Substitutions in a minibinder against an RcnB family protein

The target was an RcnB family protein from Rhodobacterales, or possibly one domain of it. Its site combined a polar loop with helical surfaces bearing small alanines and long arginines.

Target sequence: MKFFLTALTALALSAGAAAAQERKIGSYTAMIGPQDLVNSSGKRLTSAGAILAQDRANYHRFGIRQQGDQGDPWFGARGQRAAIPSLVQMPDWAAKRIVTQGAFVFVTVYATPDGQMTRLHVQIPG

The starting binder, 64 residues long: QIDIDDVEQLYIGLSAQEVKELKKALKKRGIKRLTPSQFALLMKLWDSEASVEEAVDKFVKAIQ

The predicted pose of the binder on its target:
Amino acid sequence: MKFFLTALTALALSAGAAAAQERKIGSYTAMIGPQDLVNSSGKRLTSAGAILAQDRANYHRFGIRQQGDQGDPWFGARGQRAAIPSLVQMPDWAAKRIVTQGAFVFVTVYATPDGQMTRLHVQIPG
Amino acid sequence: QIDIDDVEQLYIGLSAQEVKELKKALKKRGIKRLTPSQFALLMKLWDSEASVEEAVDKFVKAIQ
Repeated sequence: MKFFLTALTALALSAGAAAAQERKIGSYTAMIGPQDLVNSSGKRLTSAGAILAQDRANYHRFGIRQQGDQGDPWFGARGQRAAIPSLVQMPDWAAKRIVTQGAFVFVTVYATPDGQMTRLHVQIPG
Repeated sequence: QIDIDDVEQLYIGLSAQEVKELKKALKKRGIKRLTPSQFALLMKLWDSEASVEEAVDKFVKAIQ
């Protein structure tokens, strides 16, 4: 007789864990250049999260793109981009570098299995 | 909460004209401050509505 309990237990545990845990859903690169350091009215931005949101607005809405910028499937709309500042995570030195001079960044996107985005992990490679 | 007059930190990716219209619409309804979550909701509503006025009207109802 086969052990049906083992298969059902594994599926139940996997489903429960997947429903509760965030996972990486993708990534993109961005070149944070001078036009990302100001908002679309030309005023200087003072946080890295705001600058990363401006970068996606420049890419998706205004067609302002630099060598090293990738597209993404997550930030095409205003509401999606407006959430970026609350989702970004990076060490203070990276945030300061981005705010003061820009950087090339690697952004990893996390979400729960139901599609709720939970955080953006921001790295400066090198 | 963020004062709507500190536009550089709220109105990322909006043109100067859009900022002016949004600010006017919010002030007309007595909204002087937003949380980051409320701003994101307002931008989401604006994506789905024909005008900023309609988006702000729905926003006011949503936060009551």

A loop in the binder lay along target K43, T46, A50, A53 and Q54. Its first helix reached target R61 and R78, and its second covered target A77, R78, G79 and A82. All structures and outcomes here were computed from models of the interface, and none was measured. Substitutions always refer to the binder, and each round was compared with the running best.

Round 1 was K44->L, and the thing to know is that it weakened the predicted interaction. In the second helix, lysine and leucine both only grazed target G79, so the contacts did not explain the drop.

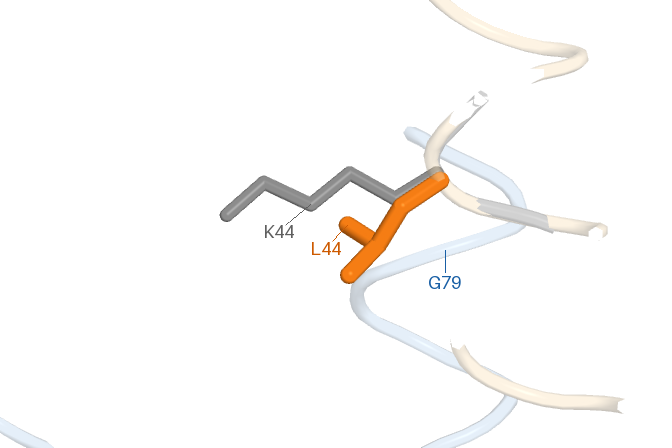
K44->L near target G79, with the old side chain in gray, the new one in orange and target residues in blue. Dashes in these pictures mark polar contacts in a single prediction; the discussion ignores those that don't recur across predictions.

In round 2, for the binder carrying L14->T, predicted association was disfavored relative to the running best. The loop leucine had brushed target S40, R61 and R78, and threonine did likewise while also reaching S41. Binder E8 and A16 gained contacts, but Q9 lost its hydrogen bond to target T46 and binder A40 left target A82. A β-branched residue may have shifted how the loop sat.

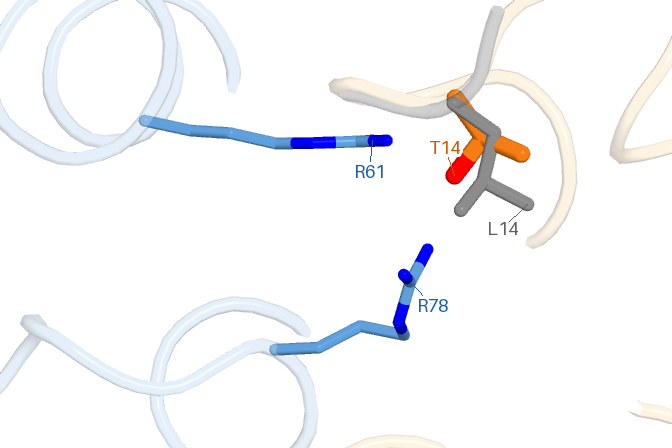
L14->T with target R61 and R78.

Round 3, D47->W, sent predicted affinity far down. From the second helix, aspartate had rested against target A77 and R78, formed a salt bridge with R78 and hydrogen-bonded to the backbone of R78 and G79. With tryptophan, the binder could not be placed reliably. A bulky, uncharged ring presumably could not replace a carboxylate serving both an arginine and the neighboring backbone.

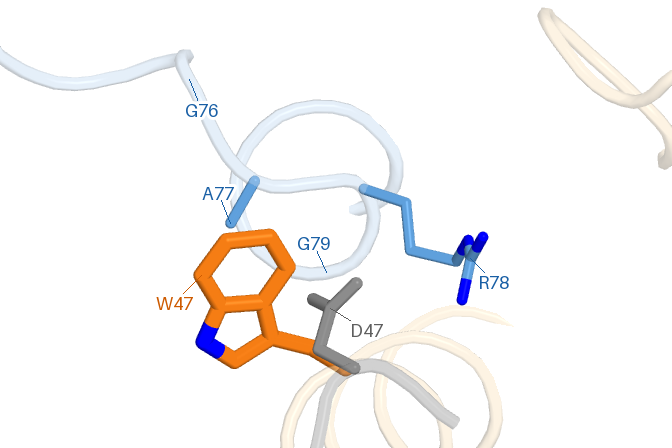
D47->W with target G76, A77, R78 and G79.

Round 4 combined V7->D and E8->R, which strengthened the predicted interaction. Valine had only skimmed target N39, whereas aspartate hydrogen-bonded to it through its own backbone. Arginine lay against target K43, as glutamate had. Binder L14 gained a backbone hydrogen bond to target S40, while G13 lost its bond to target R61. The polar pair may have seated the loop better, though neither could be credited alone. Both were carried forward.

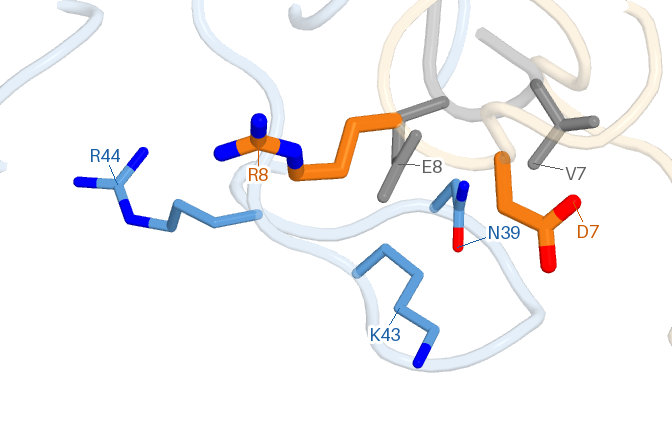
V7->D and E8->R with target N39, K43 and R44.

With D7->Y and L14->Q in round 5, modelled association was less favorable than for the running best. Tyrosine gave up the backbone bond to target N39. Glutamine lost the backbone bond to target S40, instead touching and hydrogen-bonding to target R78, and binder G13 regained target R61. Those gains apparently did not make up for loosening the hold on the target's loop.

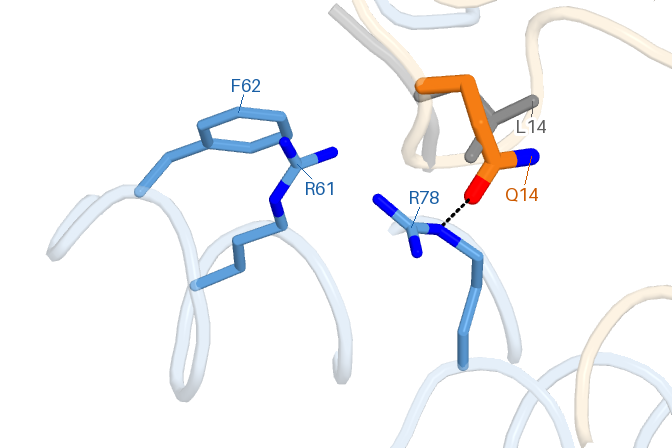
L14->Q with target R61, F62 and R78.

Round 6, W46->Y, left predicted affinity about flat. Either ring in the second helix lay against target R78, a natural partner for an aromatic face. Binder D7, I12 and G13 gained contacts while L14 and F39 lost theirs, and tryptophan was kept.

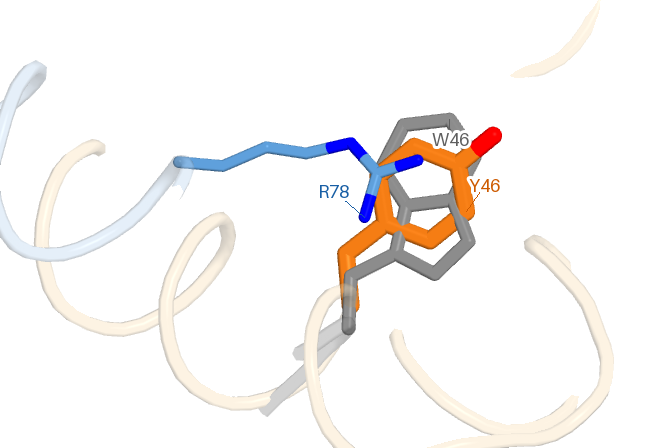
W46->Y with target R78.

In round 7, S15->I made the predicted interaction stronger. Serine already met target F62, but isoleucine offered that ring more hydrocarbon surface, a plausible source of the gain. Binder D7 also reached target K43, and the backbones of G13 and W46 bonded to target R61 and R78 respectively. Binder L14 lost its bond to target S40, and E18 its salt bridge to target R78. This became the running best.

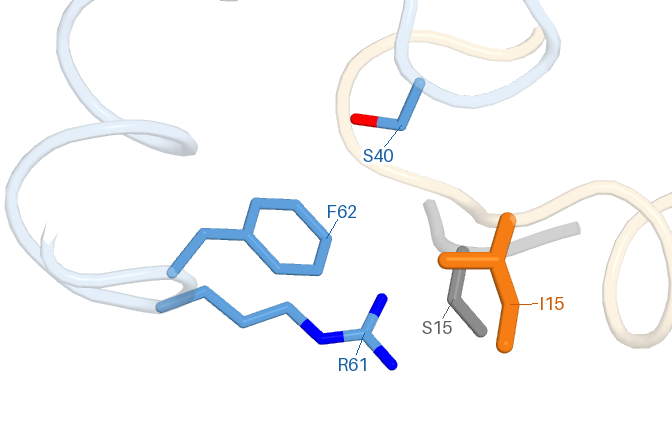
S15->I with target S40, R61 and F62.

For the round 8 binder, carrying Y11->F and M43->F, predicted association was strongly disfavored. The loop tyrosine had been at the fringe of target N39, while methionine in the second helix had fitted against target R78 and A82. No dependable complex emerged. A rigid ring may have fitted poorly where flexible methionine had, although the lost tyrosine hydroxyl could also have mattered.

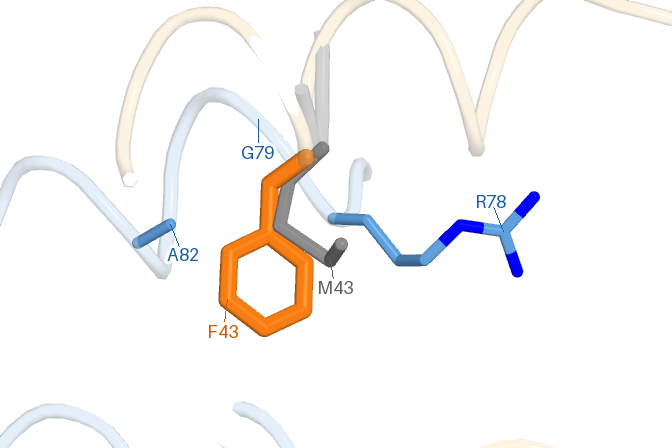
M43->F laid onto the earlier design's pose, with target R78, G79 and A82.

Round 9 brought L14->Y, and predicted affinity dropped sharply. Leucine had touched the target only lightly, whereas tyrosine leaned on target R78 and made a backbone hydrogen bond to target S41. Binder K44 settled against target G79, but W46 lost its backbone bond to R78. The ring may have disturbed the second helix's grip on that arginine, though the contacts hardly explained so large a fall.

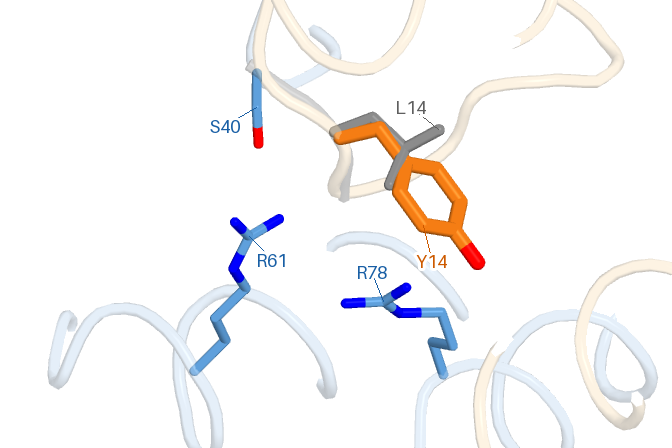
L14->Y with target S40, R61 and R78.

Round 10 paired F39->Y with M43->Q, greatly weakening the predicted interaction. Both original side chains had covered target A82 from the second helix, with methionine also meeting R78. The variant had no trustworthy binding position. Each substitution added a polar group near an alanine methyl, but this round could not separate their effects.

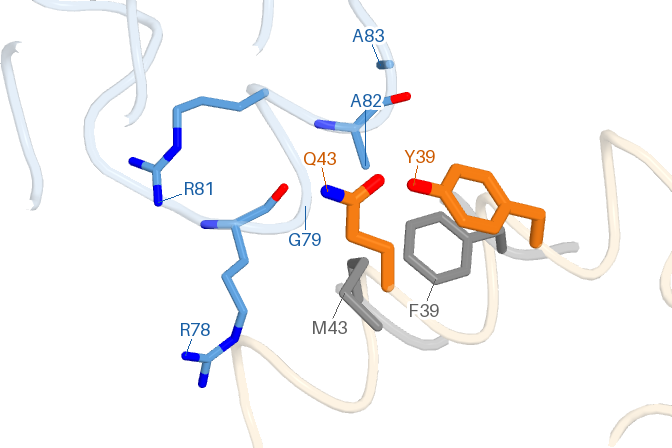
F39->Y and M43->Q laid onto the earlier design's pose, with target R78, G79, R81, A82 and A83.

With L14->F and F39->H in round 11, computed association fell far behind the running best. Phenylalanine at 14 lay against target R78 and bonded backbone to backbone with target S41. Histidine kept only a glancing touch on target A82, which binder A40 also left. Binder R8 gained a bond to the backbone of target R44, but D7 lost target K43 and I12 lost target A50. Both thinner nonpolar coverage and another ring at 14 were plausible causes.

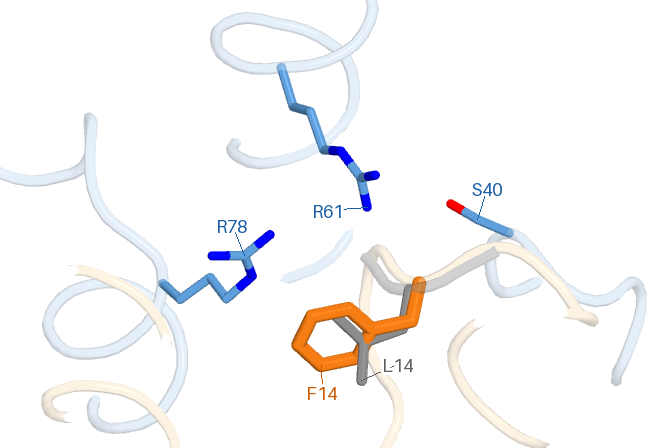
L14->F with target S40, R61 and R78.

Round 12, E18->L with D47->N, put predicted affinity far lower. Glutamate in the first helix had formed a salt bridge with target R61, and aspartate one with target R78. With both charges gone, the model found no convincing placement. Asparagine kept aspartate's shape, so the loss of acids facing arginines was the likely problem, though neither substitution was isolated.

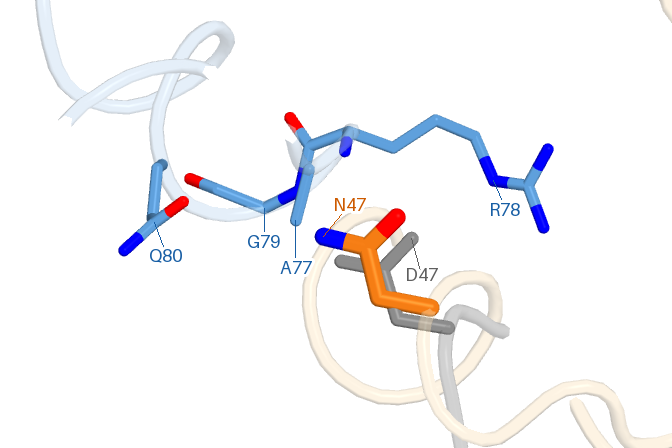
D47->N laid onto the earlier design's pose, with target A77, R78, G79 and Q80.

Round 13 tried F39->Y alone, and it left the predicted interaction essentially unchanged. Tyrosine covered target A82 as phenylalanine had. That pointed to M43->Q, alone or in combination, as the trouble in round 10. Phenylalanine stayed.

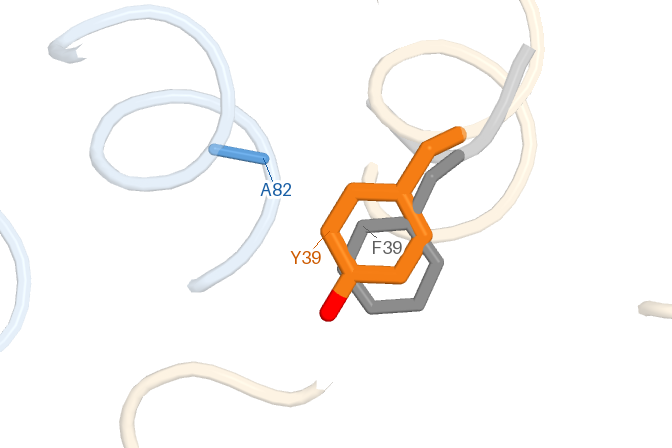
F39->Y with target A82.

For G13->E in round 14, predicted association was much less favorable than for the running best. The loop glycine had hydrogen-bonded through its backbone to target Q54 and R61, and the glutamate variant could not be docked with confidence. Such a close approach probably left no room for a side chain, or needed a backbone shape that glycine adopts most easily.

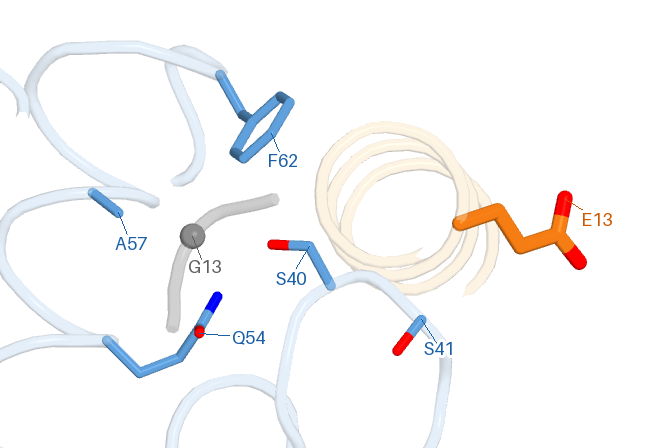
G13->E laid onto the earlier design's pose, with target S40, S41, Q54, A57 and F62.

Round 15, Q9->D, moved predicted affinity up. By then the loop glutamine had no consistent contact. Aspartate hydrogen-bonded to both the side chain and backbone of target T46 and nestled against T46 and A50, while binder R8 gained a backbone bond to target N39. A short carboxylate seemed well suited to these donors near the start of a target helix. The substitution was carried forward.

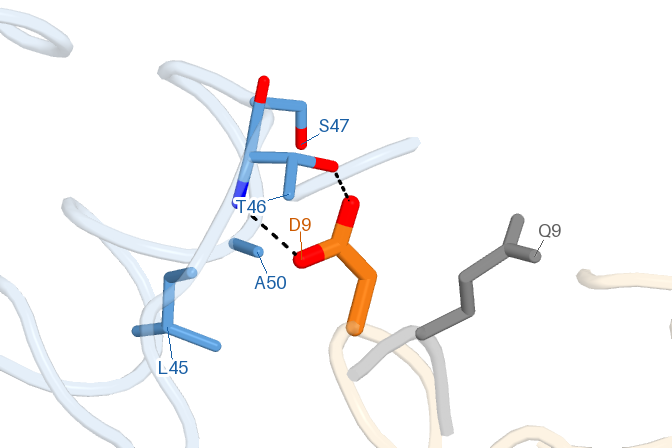
Q9->D with target L45, T46, S47 and A50.

Round 16 was D9->I, which weakened the predicted interaction considerably. Isoleucine held no lasting contact, giving up target T46 and A50, and binder R8 lost its bond to target N39. This supported the idea that the spot called for a hydrogen-bond acceptor.

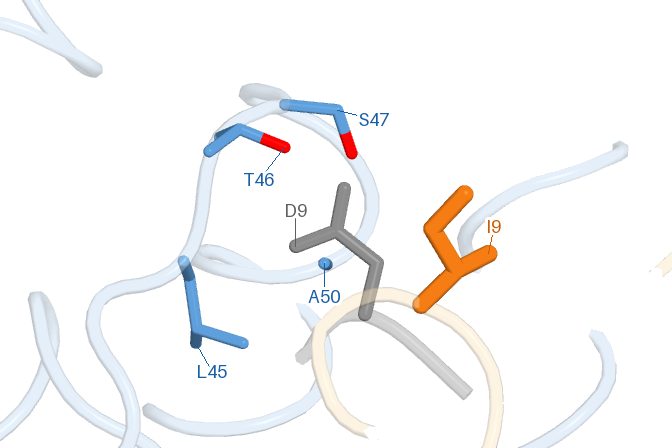
D9->I with target L45, T46, S47 and A50.

Carrying D9->L and G13->T, the round 17 binder was heavily disfavored in predicted association. Leucine removed the carboxylate that had bonded to target T46, and threonine added bulk where glycine had approached target Q54 and R61. No reliable complex resulted. Either could have sufficed, given the earlier single substitutions at these positions.

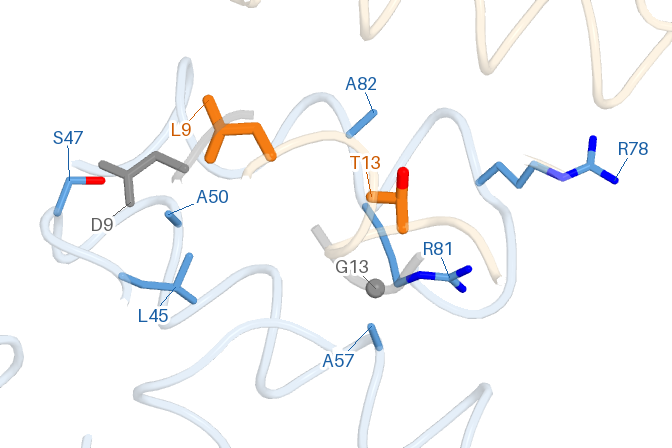
D9->L and G13->T with target L45, S47, A50, A57, R78, R81 and A82.

In round 18, V19->T with M43->V took predicted affinity steeply down. Valine in the first helix had only edged against target S41, while methionine had spanned target R78 and A82. The variant's placement was uncertain. Short, branched valine perhaps lacked methionine's reach, but position 43 was never changed alone.

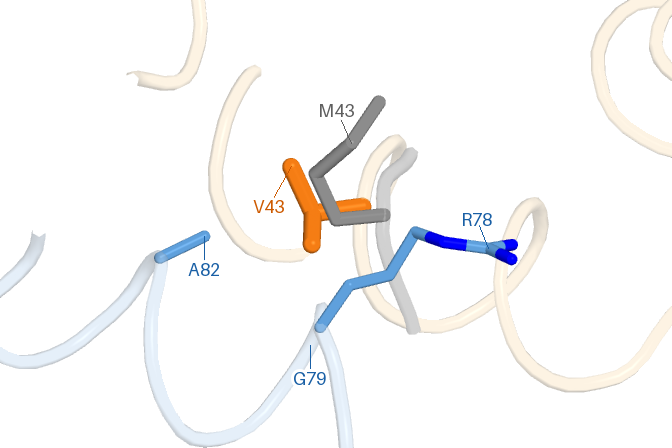
M43->V laid onto the earlier design's pose, with target R78, G79 and A82.

The best design overall came from round 15 and carried V7->D, E8->R, Q9->D and S15->I. Its predicted binding was far better than that of the start, with a confidently modelled interface.

Final sequence: QIDIDDDRDLYIGLIAQEVKELKKALKKRGIKRLTPSQFALLMKLWDSEASVEEAVDKFVKAIQ

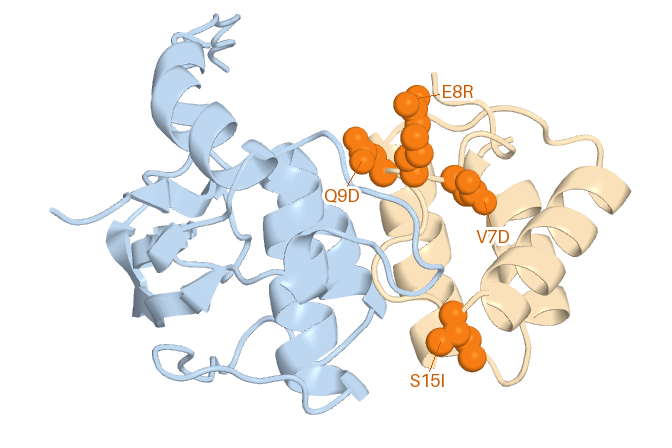
The final complex, with the target in pale blue, the binder in pale orange and side chains that differ from the start as orange spheres.

Along the binder's loop, the predictions favored D7 and R8 as a pair beside target N39 and K43, a short acid at 9 for target T46, glycine at 13 against target Q54 and R61, and a nonpolar side chain at 15 for target F62. Binder I12, never varied, covered target A50, A53 and Q54. Leucine at 14 was preferred to every replacement tried, even those making more contact.

In the helices, the predictions favored acids at 18 and 47 facing target R61 and R78, methionine at 43 across target R78 and A82, and aromatic rings at 39 and 46, where tyrosine served about as well. The evidence for 18 and 43 came only from paired substitutions. They argued against aliphatic residues at 9, a side chain at 13, rings at 14, leucine at 44 and loss of the compact carboxylate at 47.